# Interface mutations in a minibinder against a DUF736 family protein

The target is a DUF736 family protein.

Target sequence: MATIGTFTSTESGFTGSIRTLALNVKARIVRVETPSDKGPHFRIYAGSVELGAAWQKRSSESDRDYLSVKLDDPSFPAPIYATLAEVDGEEGLQLIWSRPNRD

Starting binder sequence: SDEEKARLLAEAKEILEKMKALKEFIKENGADDQELRLIADYLETAIDFLEDLIENPDELSEADVEDFRRNNDYLAEIVARRMG

The two are predicted to dock like this:
């Protein structure tokens, strides 16, 4: 597992940064006021660019809320799927991604 | 083609079952390990997205299926090392 971002809570959602080999941006995760049945609970922005979306979930293991995150942009070769969750010993929330092995 | 789509869908469902099994194994055996809890949270995310793709198979790609398979295999190795 790899942390690719760090976020803190705000009134409208979360604010933080995303850092990968291809991305080094400040990002905002903004709550959707009236989400549709299958629509996202949050939208994710870097400046004026929408990078993705998130859905709030409840972990049965930790009894905590987390976000399921999908990042997608025309510049990405494929969507990035990640989890935004609390990590013991760290402040705020960590954006966590599974790092696949190279072929 | 319809044959390629059916094969890809079957593979996606197989991977989904593996991800669910790995998550359940962690739930039963790994409650005190933060790394294992983070892996389980990620698996919940991956399961949710893969289930959505299976419901909308026109959106399901070979790249997605391969990514989910490789990620699950990698995470299963980590779980095995930490628990055994």
């Amino acid at each position: 597992m790899a942390t690719i971002g760090t976020f803190t809570s705000t009134e409208s959602g979360f604010t933080g940064s995303i850092r990968t080999l291809a991305l080094n941006v400040k990002a905002r995760i903004v709550r959707v006021e009236t989400p549709s049945d299958k629509g996202p609970h949050f939208r994710i922005y870097a400046g004026s660019v929408e990078l993705g979306a998130a859905w709030q979930k409840r972990s049965s293991e930790s009894d905590r809320d987390y976000l399921s995150v999908k990042l997608d942009d025309p510049s990405f070769p494929a969507p990035i799927y990640a989890t935004l969750a609390e990590v013991d010993g760290e402040e705020g929330l960590q954006l966590i991604w599974s790092r696949p092995n190279r072929d | 083609s319809d044959e390629e789509k059916a094969r890809l869908l079957a593979e996606a469902k197989e991977i989904l079952e593996k991800m669910k099994a790995l998550k359940e194994f962690i739930k039963e055996n790994g409650a005190d390990d933060q790394e294992l809890r983070l892996i389980a949270d990620y698996l919940e995310t991956a399961i949710d997205f893969l289930e959505d793709l299976i419901e909308n198979p026109d959106e399901l790609s070979e790249a997605d299926v391969e990514d989910f398979r490789r990620n699950n295999d990698y995470l299963a190795e980590i779980v095995a090392r930490r628990m055994g």

All structures here are predictions, and each statement about binding is computed from their interfaces rather than measured.

## Helix 2 and the target's strands

With leucine in place of Phe49 in binder helix 2, predicted affinity is lower than for the starting design. The phenylalanine rests against target strand residues Trp55, Ser68, Val69, Lys70 and Tyr81, whereas the leucine variant cannot be placed reliably. Leucine is also hydrophobic, but probably covers this partly aromatic patch less well than a flat ring. Phe49 stays.

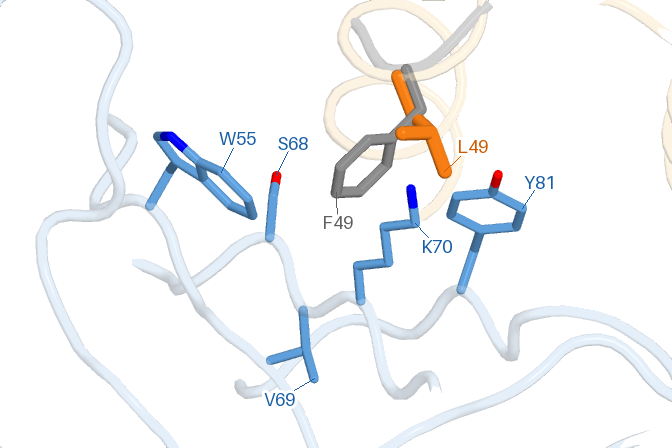
Leucine in place of Phe49, overlaid on the earlier pose, with the old side chain in gray, the new one in orange and target Trp55, Ser68, Val69, Lys70 and Tyr81 in blue. Dashes in these pictures mark polar contacts in a single prediction; the text counts only contacts that most of the models share.

Histidine in place of Tyr42, also in helix 2, makes computed binding go up. The tyrosine lies against target Met1 and Ser98. Histidine keeps the Met1 contact, adds Ala82 and forms hydrogen bonds with Thr83 and Ser98, suggesting that a compact ring with polar nitrogens suits these hydroxyl groups. Nearby, binder Asn71 gains a hydrogen bond to the same serine. This becomes the best design so far.

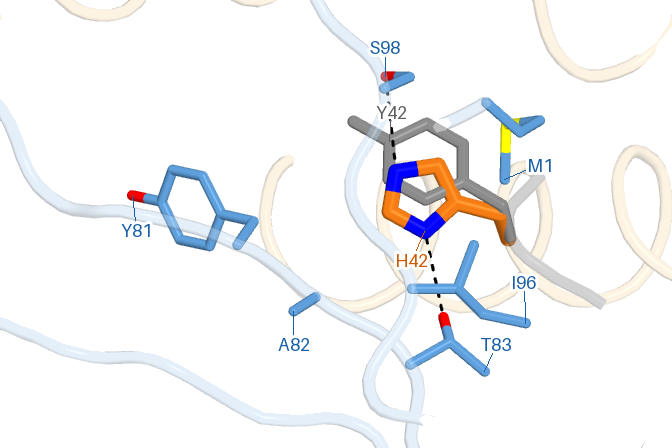
Histidine in place of Tyr42, among target Met1, Ala82, Thr83 and Ser98.

The next design carries tyrosine in place of Phe49, and the modelled interface deteriorates sharply. No dependable binding pose remains. Tyrosine adds only a hydroxyl, so the site by target Trp55 and Tyr81 may lack either the room or a hydrogen-bond partner for it. The mutation is dropped.

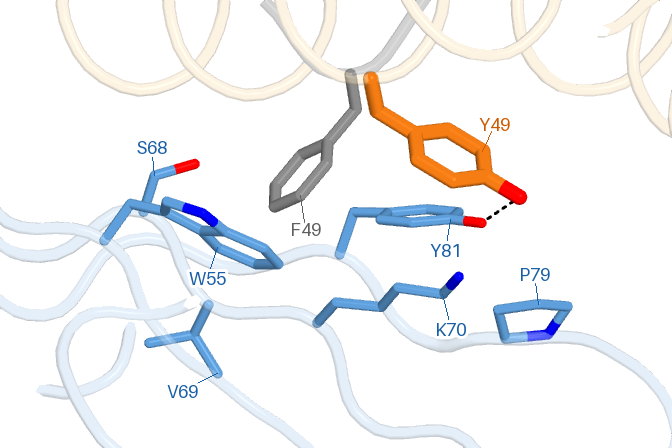
Tyrosine in place of Phe49, with target Trp55, Lys70, Pro79 and Tyr81.

Combining tyrosine in place of Phe49 with lysine in place of Phe68 gives a far lower predicted affinity, and neither mutation is kept. Binder Phe68, in helix 3, normally shares target Tyr81 with Phe49, so both rings that meet this tyrosine are altered. The resulting pose is uncertain. Because Tyr49 alone already causes a large loss, the effect of the lysine cannot be judged.

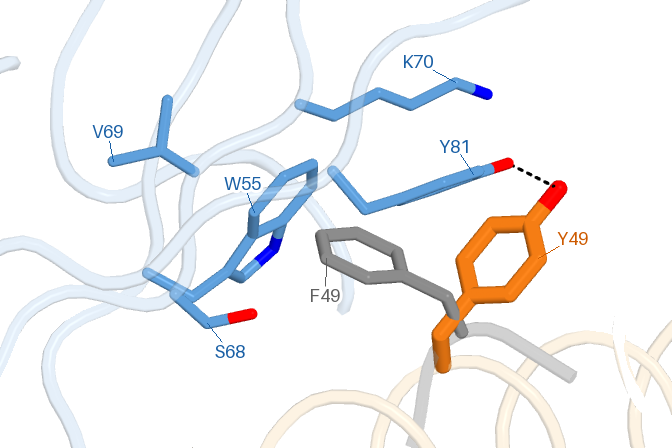
Tyrosine in place of Phe49 in the double mutant, near target Trp55, Ser68 and Tyr81.

Proline in place of His42 is predicted to impair binding severely. It cannot supply the histidine's hydrogen bonds to target Thr83 and Ser98, and the binder has no reliable placement. Proline also lacks the backbone amide hydrogen that a helix needs, so it may distort helix 2. His42 is retained.

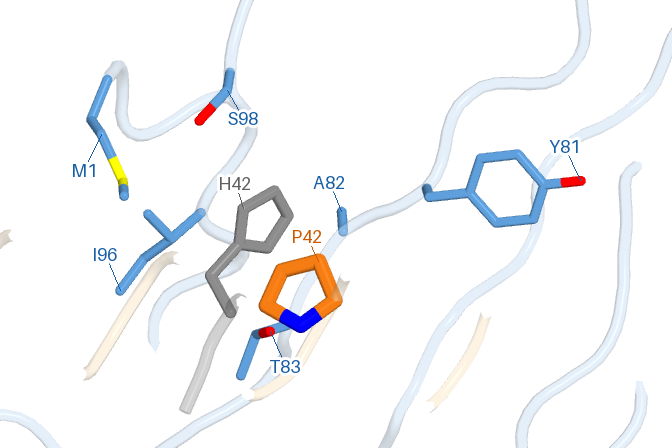
Proline in place of His42, facing target Met1, Ala82, Thr83 and Ser98.

A design with tyrosine in place of Leu38 and methionine in place of Phe49 greatly underperforms in silico and is set aside. Binder Leu38, early in helix 2, ordinarily sits against the nonpolar target residues Val87 and Ile96. Tyrosine may crowd that site, while flexible methionine may be a poor substitute for the ring beside target Trp55. With two mutations and no trustworthy pose, these explanations cannot be separated.

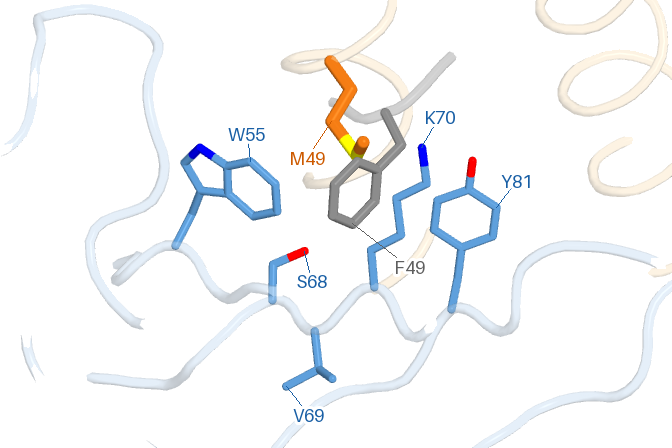
Methionine in place of Phe49, beside target Trp55, Val69, Lys70 and Tyr81.

With aspartate in place of Leu38 as the only mutation, computed binding goes down steeply. The model no longer settles on a convincing complex. A short, charged side chain would lose the hydrophobic contact with target Val87 and Ile96 and be costly to shield from water, which plausibly accounts for the result. Leu38 stays.

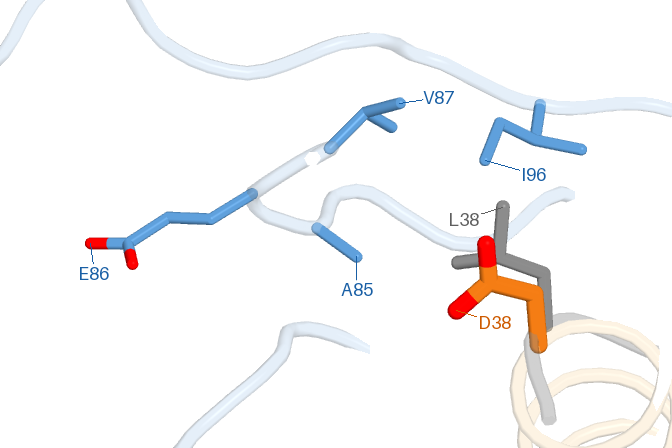
Aspartate in place of Leu38, overlaid on the earlier pose with target Ala85, Glu86, Val87 and Ile96.

Predicted affinity is much lower with isoleucine in place of Phe49, and the mutation is discarded. As with leucine, the well-defined contact with target Trp55 and Tyr81 gives way to an uncertain pose. Hydrophobicity alone appears insufficient here, perhaps because a branched aliphatic side chain cannot reproduce the reach and flat face of the ring.

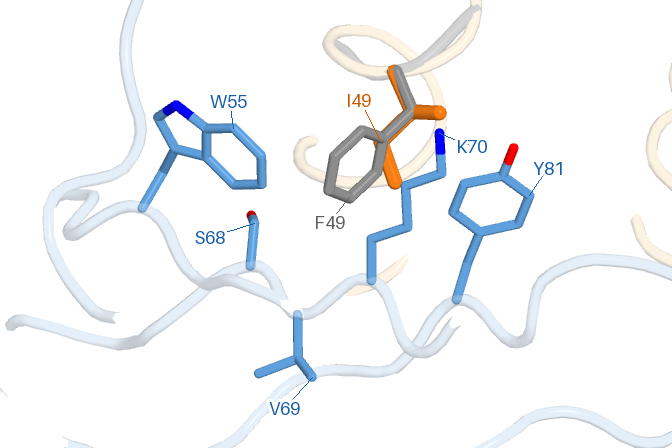
Isoleucine in place of Phe49, superimposed on the earlier pose near target Trp55, Ser68 and Tyr81.

## The core and its flanking loops

The next design has proline in place of Ala31, isoleucine in place of Asp41, and glutamate in place of both Arg70 and Tyr74. The modelled interface improves, and all four mutations join His42 in the best design so far.

In helix 2, Ile41 trades the aspartate's hydrogen bond to target Ser59 for packing against Ser59 and Tyr66. Binder position 31 lies in a loop and has no consistent target contact before or after. In helix 3, Glu70 meets target Pro100 as the arginine did. Glu74 only grazes the target, giving up the tyrosine's hydrogen bond to the Met1 backbone and its packing from Ser98 to Asn101. Binder His42 also loses its Met1 contact and Ser98 hydrogen bond. The new nonpolar contact at position 41 may outweigh these losses, or the added negative charge may suit target Arg99 and Arg102, but no single mutation can be credited.

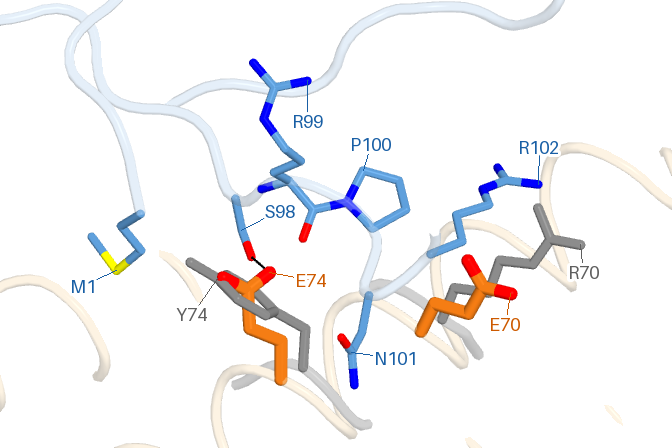
Glutamate in place of both Tyr74 and Arg70, alongside target Met1 and Ser98 through Arg102.

On this new background, leucine in place of Phe49 is predicted to impair binding strongly. Removing the ring from the patch around target Trp55 and Tyr81 again leaves the binder without a dependable pose. The mutations acquired elsewhere apparently do not relieve the need for phenylalanine, which is kept.

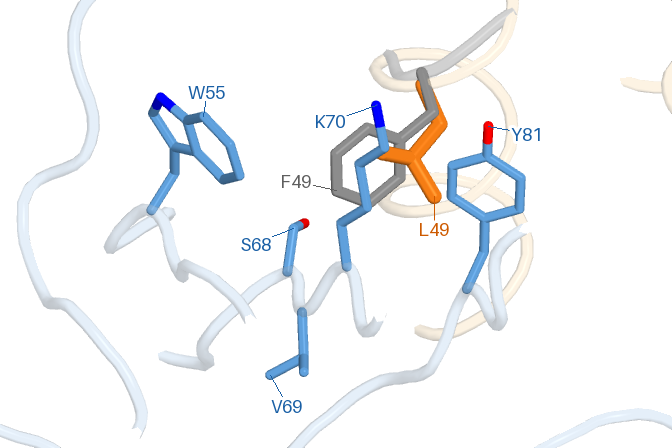
Leucine in place of Phe49, laid onto the preceding design's pose with target Trp55, Lys70 and Tyr81.

Phenylalanine in place of Glu74 leaves computed binding about the same. The ring settles against target Ser98 and Arg99, which the glutamate only brushes, and binder His42 regains contact with target Met1. However, binder Arg37 and Glu70 lose their contacts with target Ser62 and Pro100, respectively. These changes may cancel, or packing at position 74 may matter little. The best design so far keeps Glu74.

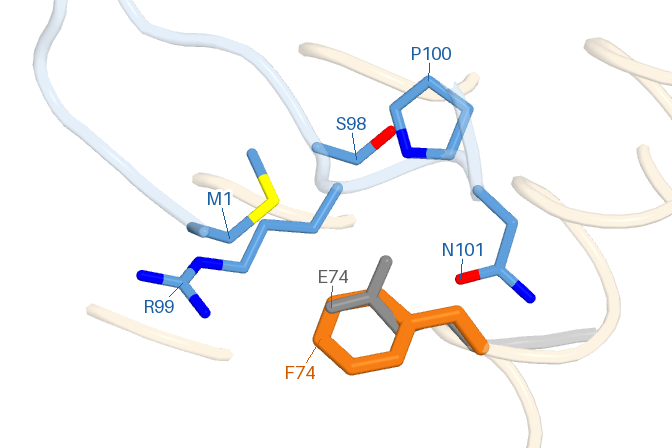
Phenylalanine in place of Glu74, near target Met1, Ser98, Arg99 and Pro100.

With methionine in place of Leu38 and tyrosine in place of Glu44, the modelled interface deteriorates greatly. Binder Glu44, in helix 2, forms hydrogen bonds with target Ser60 and Tyr66 that a bulky tyrosine may be unable to reproduce. Methionine may also fit target Val87 and Ile96 less closely than leucine does. The variant has no reliable pose and either mutation could be responsible, so neither is carried forward.

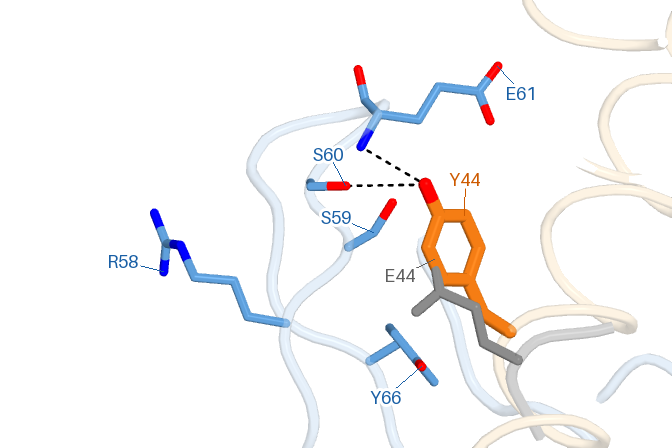
Tyrosine in place of Glu44, with target Ser59, Ser60, Glu61 and Tyr66.

## Helix 3 and the rim of the interface

Tryptophan in place of Phe68, together with asparagine in place of Leu75, makes computed binding go down sharply. The tryptophan still contacts target Tyr81, but Asn75 only skims Met1 and Ser98, where the leucine lay against Met1. Binder Glu70 also loses target Pro100, although His42 gains Met1. A polar side chain may be a poor partner for the methionine, or the larger ring may shift helix 3. The two effects are not isolated, and both mutations are dropped.

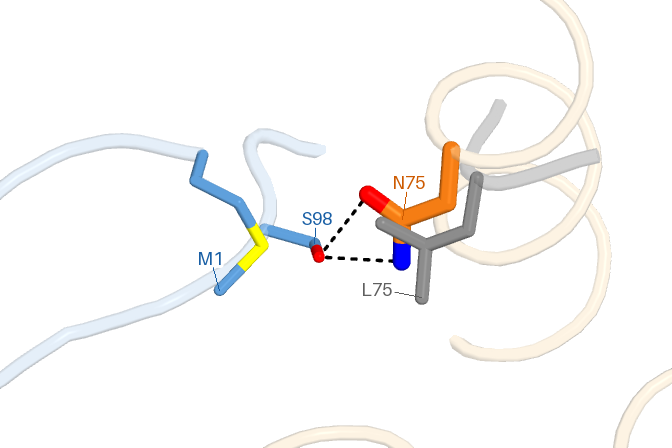
Asparagine in place of Leu75, next to target Met1 and Ser98.

A design with lysine in place of Gln34, near the start of helix 2, has a far lower predicted affinity. The glutamine lies against target Val87 and Asp88 and forms a hydrogen bond with the Asp88 backbone. Lysine keeps only the packing against Asp88 and forms no salt bridge despite its opposite charge. Binder Leu38 also loses target Ile96. New contacts with target Ser59 and Glu61 elsewhere apparently do not compensate for loosening this end of the helix, and Gln34 stays.

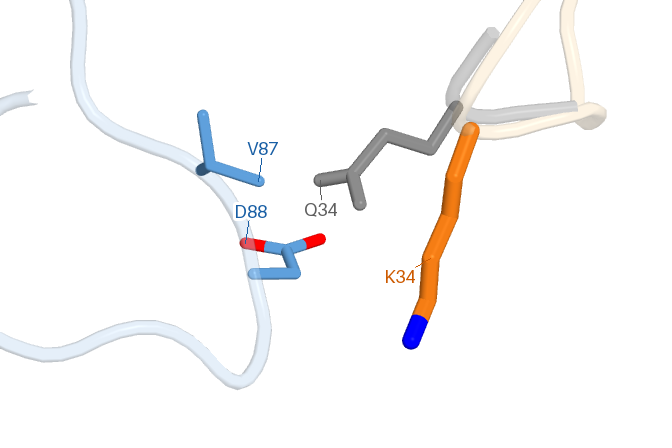
Lysine in place of Gln34, beside target Val87 and Asp88.

Isoleucine in place of Asp64, in helix 3, is predicted to improve binding. The aspartate makes only glancing contact with target Ala78, Pro79 and Tyr81, whereas isoleucine rests against Pro79. A hydrophobic side chain probably suits the nonpolar proline ring better than a carboxylate does. Ile64 becomes part of the best design so far.

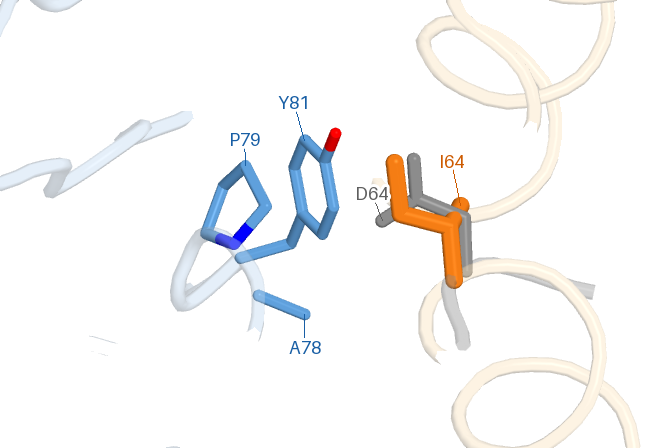
Isoleucine in place of Asp64, facing target Ala78, Pro79 and Tyr81.

With leucine in place of Ala46 and serine in place of Asn71, the binder outperforms the best design so far in silico, and both mutations are kept. Leu46, in helix 2, lightly touches target Tyr81 and Ser98, where alanine had no consistent contact. In helix 3, Ser71 replaces simple packing against target Ser98 with hydrogen bonds to its side chain and backbone. Binder His42 gains hydrogen bonds to both parts of Ser98 as well. This polar network is a plausible source of the gain, though either mutation could help to organize it.

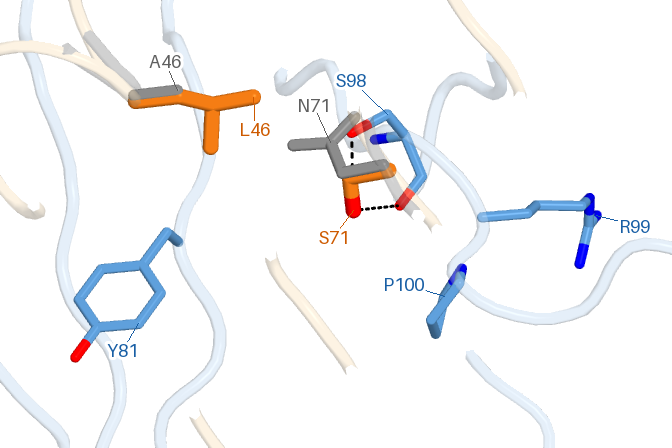
Serine in place of Asn71 and leucine in place of Ala46, with target Tyr81, Ser98, Arg99 and Pro100.

Predicted affinity is essentially unchanged by arginine in place of Glu77. Neither side chain makes a steady contact with the target from this position in helix 3, which probably explains why reversing the charge has so little effect. The mutation is not adopted.

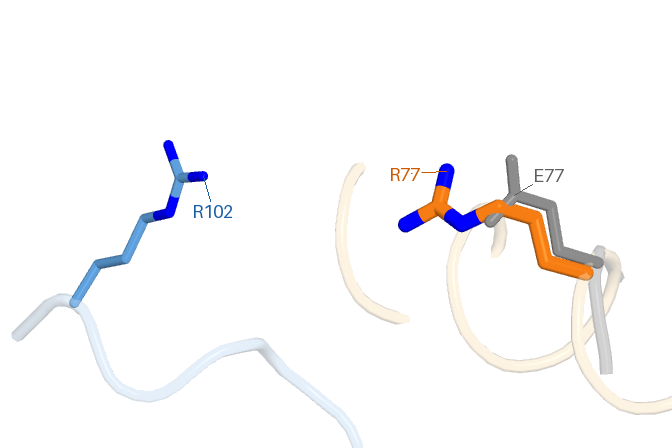
Arginine in place of Glu77, shown with target Arg102.

## The whole interface

The best design overall carries Pro31, Ile41, His42, Leu46, Ile64, Glu70, Ser71 and Glu74. Its predicted affinity is far higher than that of the starting design, and its interface is modelled with confidence.

Final binder sequence: SDEEKARLLAEAKEILEKMKALKEFIKENGPDDQELRLIAIHLETLIDFLEDLIENPDELSEAIVEDFRESNDELAEIVARRMG

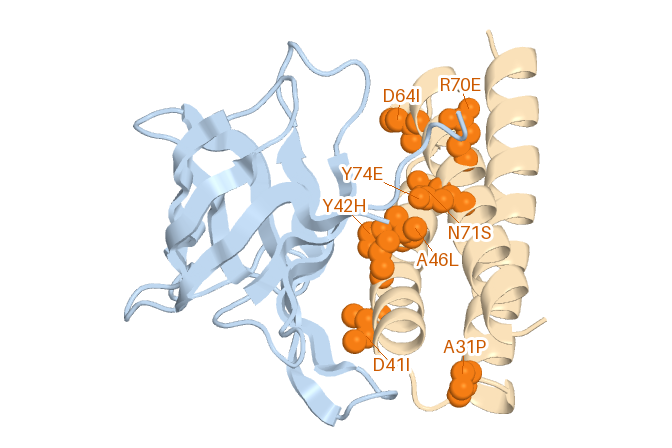
The final complex, with the target in pale blue, the binder in pale orange and side chains that differ from the starting design as orange spheres.

The predictions favor a binder that lays helix 2 across the target's strands with two hydrophobic anchors. Position 49 calls for phenylalanine against target Trp55 and Tyr81, since leucine, isoleucine and tyrosine each lower computed binding. Position 38 is best served, among the residues tried, by leucine against target Val87 and Ile96. Beside it, glutamine at position 34 reaches the backbone of target Asp88.

Between the anchors, the models favor compact hydrogen-bonding side chains: histidine at position 42 for target Thr83 and Ser98, accompanied by Ser71, which is tested only together with Leu46. Binder Glu44 and Thr45 also form hydrogen bonds, and Arg37 and Asp48 form salt bridges with target Asp88 and Lys57, although none of these four is mutated alone. Around this core, the preferred design sets nonpolar Ile64 against target Pro79. With less direct evidence, it also sets Ile41, Phe68 and Leu75 against target Tyr66, Tyr81 and Met1, respectively. Binder positions 74 and 77 appear tolerant.

The predictions argue against replacing Phe49, or placing proline at position 42, a negative charge at position 38 or lysine at position 34. They also disfavor Met38 paired with Tyr44, and Trp68 paired with Asn75.